# Reading a nanobody interface with the motility quorum-sensing regulator

The target is the motility quorum-sensing regulator, a protein from bacteria of the phylum Pseudomonadota.

Target sequence: MEKRTPHTRLHIVQGLVAAGKVKATNTALNGADDLGLTFDDMCSAILGLTAADFFKSMTTYNDHTVWQDVYRPKLSCGDVYLKLTVSNGVLIVSFKEK

The site is mostly helical. One stretch offers target Q14, G15, V17, A18 and A19, followed by G20 in a loop and V22 in a strand. A second offers target F39, D40, C43, S44, L47 and G48. Most of these residues are small or nonpolar, and only the aspartate is charged.

The binder is a nanobody of 118 residues, numbered sequentially along the chain and not by an antibody scheme. Its three variable loops are CDR1, CDR2 and CDR3.

Starting design: QWQLVESGGGLVQAGGSLRLSCTASGFILANHHMGWYRQTAGNEREWVAFIFTNSVTYYADSVKGRFTISRDNAKNTVYLQMNSLKPEDTAVYYCAAHSSRSMRILHWGQGTPVTVSS

All structures and outcomes here are computed predictions, plausible but untested by experiment. Each step compares a variant with the best design so far. Residues belong to the binder unless marked as the target's.

## CDR3 and the polar contacts

Step 1 is S102->T in CDR3, where serine only grazes target F39. The predicted effect on binding is favorable, and T102 is carried forward. Threonine lightly touches target G20, V22 and F39, so its extra methyl group may fill a little space beside this nonpolar patch while keeping the hydroxyl.

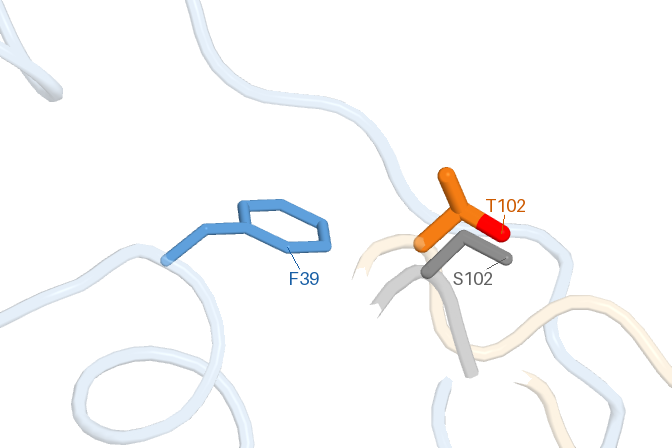
S102->T beside target F39, with the old side chain in gray, the new one in orange and target residues in blue. The close-ups each come from a single predicted structure, whose polar contacts are dashed; the description keeps to bonds found in a majority of the models.

Step 2 is H33->K + Y58->I + I105->L. H33 in CDR1 hydrogen-bonds to target D40, and I105 in CDR3 rests on target A19. Y58 in CDR2 hydrogen-bonds to both the side chain and backbone of target S44, and lies against target S44, L47 and G48. The verdict is greatly reduced predicted binding. The variant has no reliable placement on the target, and the loss cannot be assigned to any one substitution.

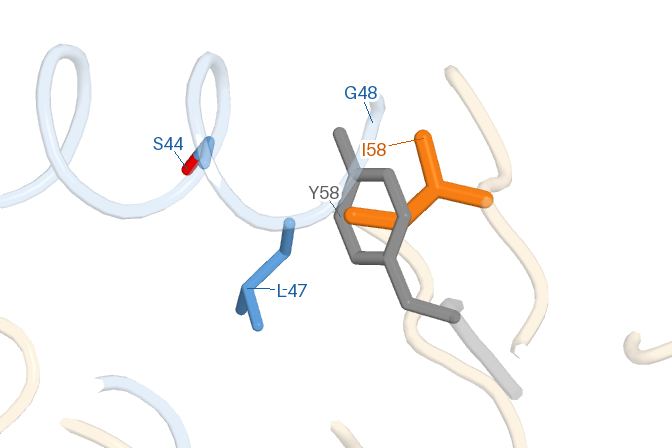
Y58->I with target S44, L47 and G48.

Step 3 is H33->R alone, replacing the histidine that touches and hydrogen-bonds to target D40. This variant is predicted to perform far worse than the best design so far, and its bound position is uncertain. Arginine opposite aspartate looks attractive by charge, but the spot may need the shorter reach and compact shape of histidine.

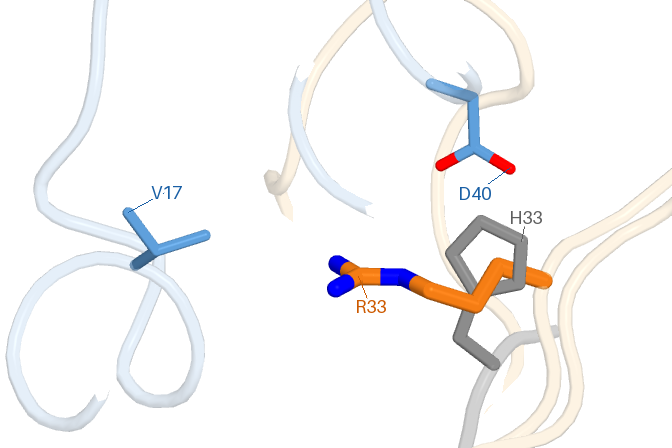
H33->R with target V17 and D40.

## CDR2 around target L47

Step 4 is Y58->L, removing the ring that covers target S44, L47 and G48 along with its hydrogen bonds to the serine. The modelled effect is strongly unfavorable, and no dependable complex emerges. Leucine is hydrophobic but has neither a flat ring nor a polar group, and either could matter here.

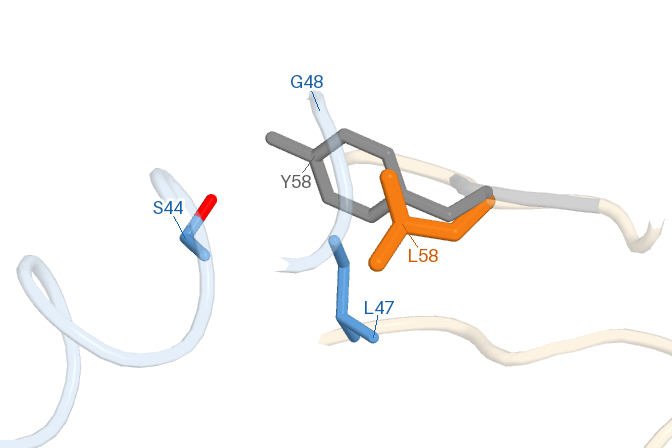
Y58->L, laid onto the earlier design's pose, with target S44, L47 and G48.

Step 5 is F50->N, at a phenylalanine that sits against target A18 and L47. The computed verdict is sharply reduced binding. Asparagine only skims those two residues, and M103 in CDR3 loses its contact with target V17. A small polar amide probably cannot fill the nonpolar space that the ring occupies.

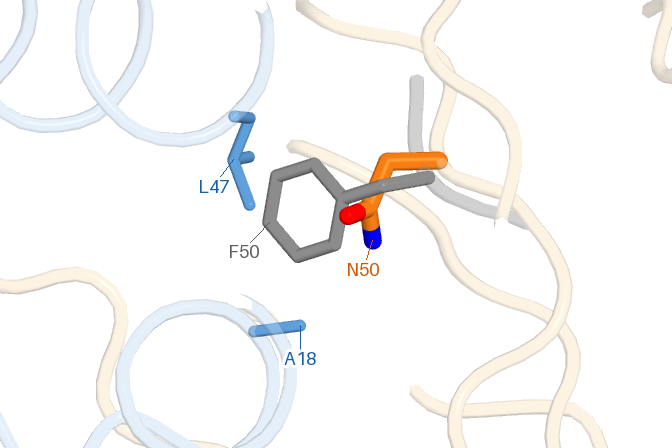
F50->N with target A18 and L47.

Step 6 is F50->Y, adding a hydroxyl to the same ring over target A18 and L47. The variant is expected to bind far less well than the best design so far. Tyrosine still meets both residues, so the contacts do not explain the drop. One possibility is the cost of burying a hydroxyl without a partner.

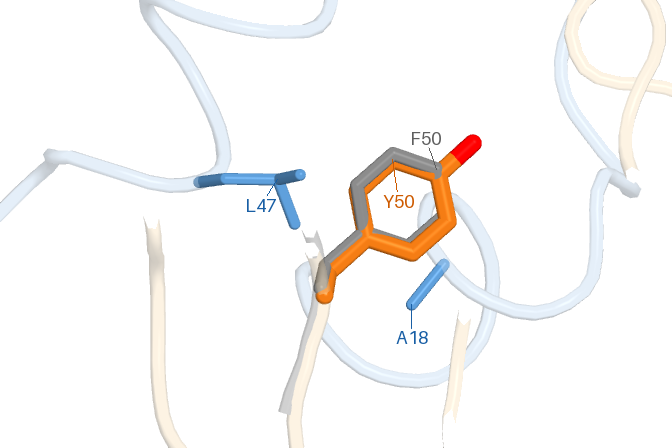
F50->Y with target A18 and L47.

## The rim and the centre of the interface

Step 7 is T57->A + R101->K + R104->E. T57 in CDR2 makes no lasting contact, while in CDR3, R101 brushes target F39 and R104 brushes target G20. The predicted effect is favorable, and all three substitutions are kept. The new residues make the same marginal contacts or none, which leaves the gain unexplained. Lower positive charge or altered loop preferences may contribute, but no single substitution can be credited.

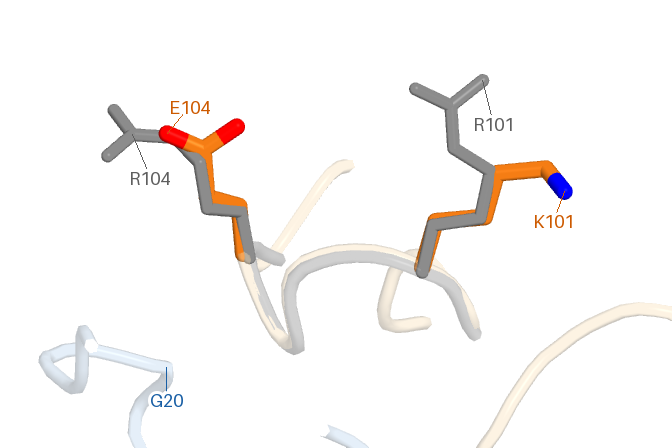
R101->K + R104->E with target G20.

Step 8 is F52->M in CDR2, where the ring spans target D40, S44 and L47. The verdict is much weaker predicted binding. Methionine retains only the contact with target S44. A broad, rigid ring probably bridges successive helical turns in a way that a narrow, flexible chain cannot.

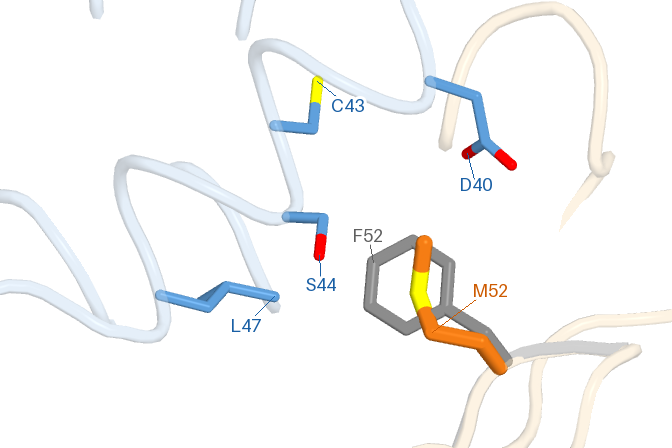
F52->M with target D40, C43, S44 and L47.

Step 9 is H98->M + T102->H + E104->L, all in CDR3. H98 hydrogen-bonds to the backbone of target A18 and leans on target A19. T102 lightly touches target G20, V22 and F39, and E104 grazes target G20. The variant is predicted to fall far below the best design so far.

M98 lies against target A18, A19 and G20 without the hydrogen bond, H102 and L104 make no stable contact, and M103 loses target V17. The missing bond is a plausible cause, though the three substitutions are not separated.

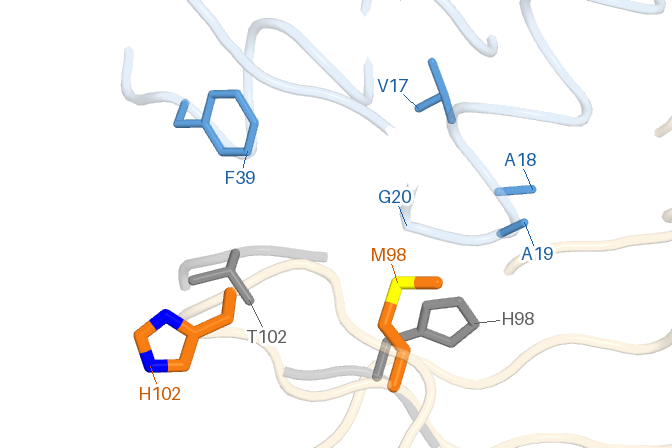
H98->M + T102->H with target V17, A18, A19, G20 and F39.

## The CDR2 rings and neighbouring loops

Step 10 is H32->Y + Y58->F + E104->K. H32 in CDR1 has no persistent contact, Y58 hydrogen-bonds to target S44, and E104 just reaches target G20. The predicted effect is unfavorable. F58 still covers target S44, L47 and G48 but cannot form the hydrogen bonds, while Y32 and K104 stay as peripheral as their predecessors. This suggests a role for the polar group at position 58, although the charge reversal at 104 or the change at 32 may also count.

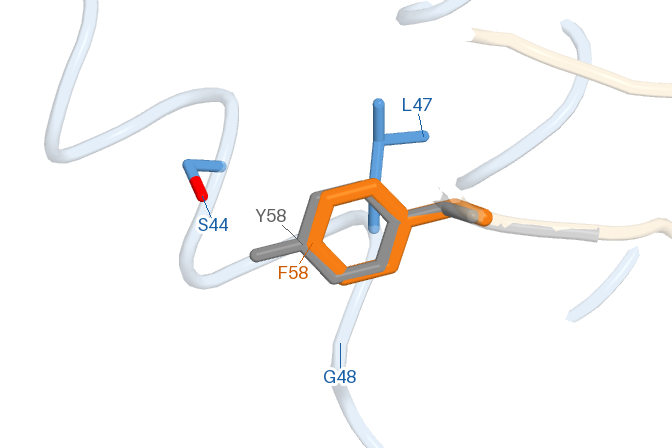
Y58->F with target S44, L47 and G48.

Step 11 is F52->Y + Y58->I + M103->Y. F52 spans target D40, S44 and L47, Y58 bonds to target S44, and M103 nestles among target V17, V22 and C43. The computed verdict is greatly reduced binding, with no trustworthy arrangement of the complex. Tyrosine may be too bulky for the methionine's niche, but three contact residues change together and any could be responsible.

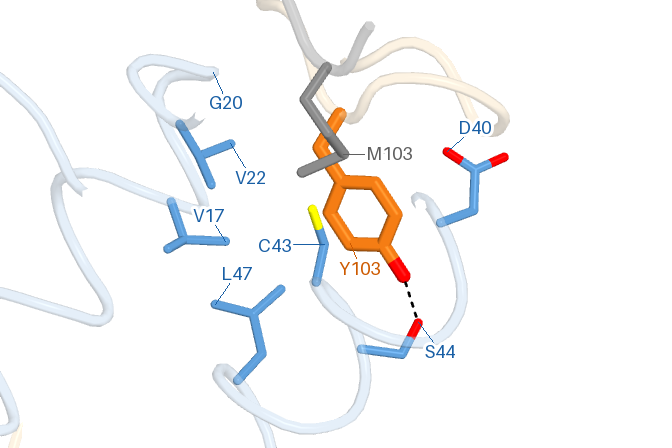
M103->Y with target V17, G20, V22, D40, C43, S44 and L47.

Step 12 is F50->R, again at the ring against target A18 and L47. The variant is modelled as far worse than the best design so far and cannot be placed with confidence. A charged group is probably costly between these nonpolar side chains. Taken with asparagine and tyrosine, the result suggests that position 50 needs bulk without polarity.

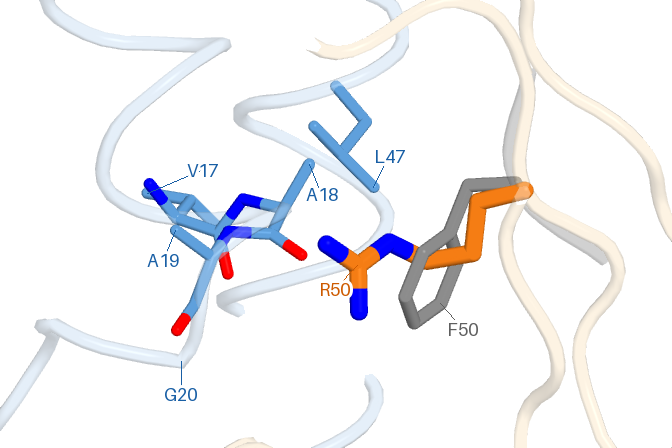
F50->R, laid onto the earlier design's pose, with target V17, A18, A19, G20 and L47.

## CDR3 beside target F39 and D40

Step 13 is S100->K, at a serine in glancing contact with target D40. The prediction is essentially no effect on binding, so S100 stays. Lysine also only grazes the aspartate, and F52 loses its contact with that residue. A nearby opposite charge seems to bring little unless the two groups actually pair.

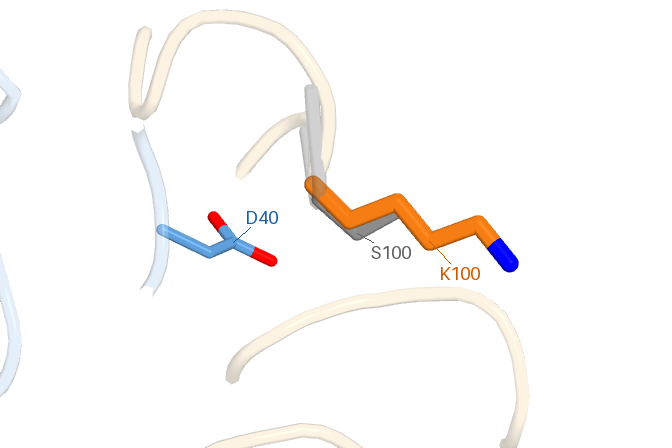
S100->K with target D40.

Step 14 is T102->I, replacing the threonine that skims target G20, V22 and F39. The verdict is a large fall in predicted binding. Isoleucine holds no steady contact, and F52 again loses target D40. More nonpolar bulk therefore does not extend the gain of step 1. The loop may need a small, hydroxyl-bearing residue here to sit against the target.

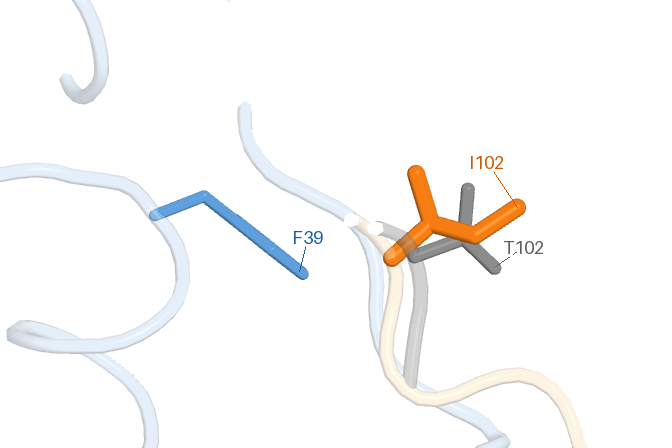
T102->I with target F39.

## Side chains facing target S44 and A18

Step 15 is F52->I, at the ring lying across target D40, S44 and L47. The variant is predicted to perform far worse than the best design so far, and its binding geometry is unresolved. As with methionine, hydrophobicity alone appears insufficient, which points to the flat shape of phenylalanine.

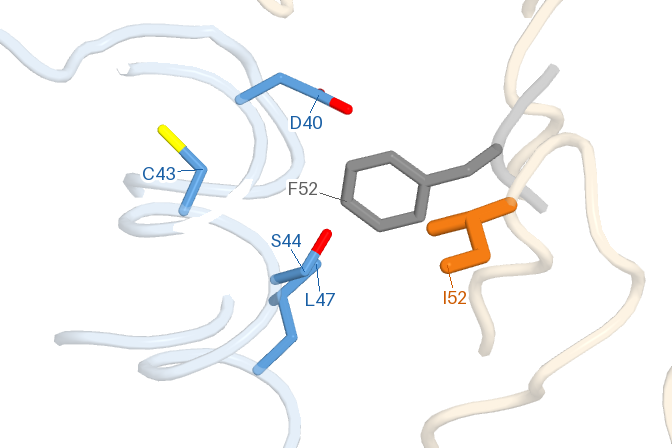
F52->I with target D40, C43, S44 and L47.

Step 16 is Y58->I by itself, replacing the tyrosine that bonds to target S44 and covers target L47 and G48. The computed effect is strongly unfavorable, with no reliable bound structure. Like leucine, isoleucine lacks both ring and polar group. This substitution could be enough to explain steps 2 and 11, so those steps say little about their other substitutions.

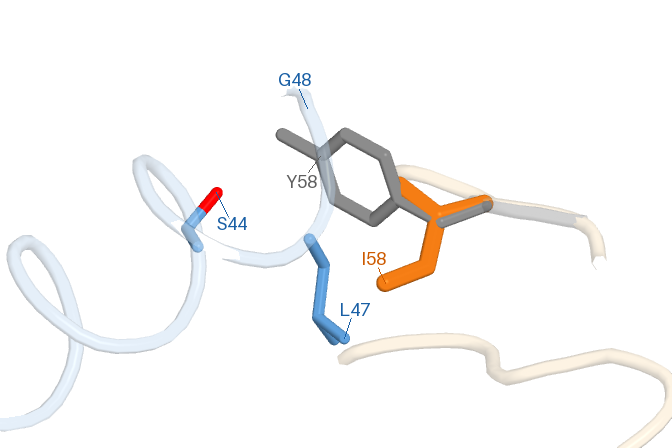
Y58->I, laid onto the earlier design's pose, with target S44, L47 and G48.

Step 17 is Y58->H, at the same tyrosine over target S44, L47 and G48. The verdict is improved predicted binding, and H58 is carried forward. Histidine keeps the hydrogen bonds to the side chain and backbone of target S44 and still lies against target S44 and L47, though no longer against target G48. A ring that can hydrogen-bond seems to be the shared requirement. The contacts do not show why the smaller ring does better.

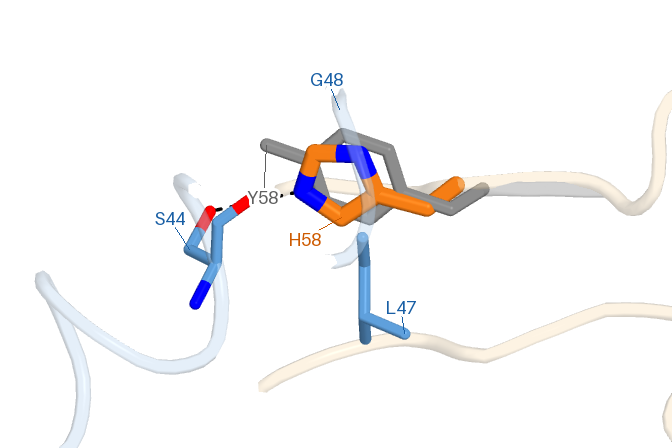
Y58->H with target S44, L47 and G48.

Step 18 is H98->W, at the histidine that bonds to the backbone of target A18 and rests on target A19. The variant is expected to perform far worse than the best design so far. Tryptophan contacts only target G20, and M103 shifts from target V17 and V22 toward target F39. Both replacements tried at position 98 lose the backbone bond, and this large ring probably displaces CDR3 as well.

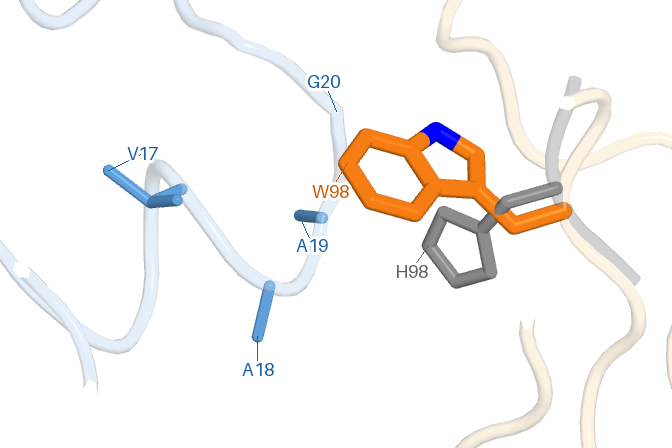
H98->W with target V17, A18, A19 and G20.

Step 19 is H58->S, replacing the ring that bonds to target S44 and touches target L47. The predicted effect is strongly unfavorable. Serine keeps only the contact with target L47, and F50 loses target A18. The serine hydroxyl could hydrogen-bond in principle, but the side chain is probably too short to reach target S44.

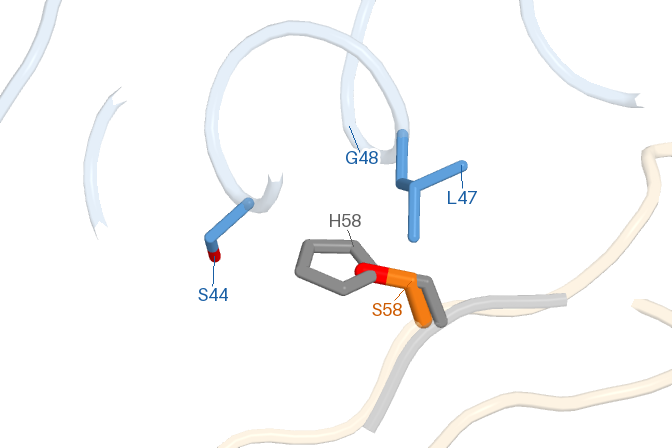
H58->S with target S44, L47 and G48.

## The interface as a whole

The best design in the series comes from step 17 and is predicted to bind far better than the start. It carries T57->A + Y58->H + R101->K + S102->T + R104->E.

Final design: QWQLVESGGGLVQAGGSLRLSCTASGFILANHHMGWYRQTAGNEREWVAFIFTNSVAHYADSVKGRFTISRDNAKNTVYLQMNSLKPEDTAVYYCAAHSSKTMEILHWGQGTPVTVSS

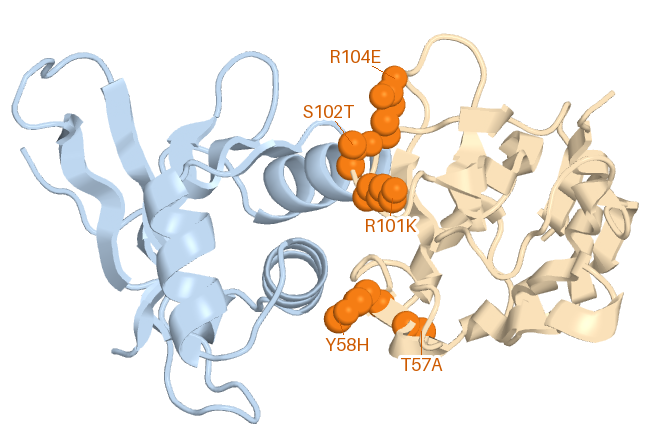
The whole final complex, with the target in pale blue, the binder in pale orange and side chains that differ from the start as orange spheres.

The predictions favor a set of rings around target L47: phenylalanine at binder positions 50 and 52, and at 58 a ring that hydrogen-bonds to target S44, with histidine ahead of tyrosine. They also favor histidine at 33, facing target D40, and at 98, facing the backbone of target A18. Threonine is the preferred residue among those tried at 102, and A57, K101 and E104 are supported only as a group.

Framework Y37 hydrogen-bonds to the backbone of target A18, and framework W47 covers target Q14, A18 and L47. M103 meets target V17, V22 and C43, and I105 rests on target A19. These four complete the modelled interface, but none is varied alone, so their preferences remain open.

The predictions argue against polarity at 50, non-aromatic side chains at 52 or 58, arginine at 33, and added bulk at 98 or 102. On this surface they favor closely fitting rings and well-placed hydrogen bonds over extra size or positive charge.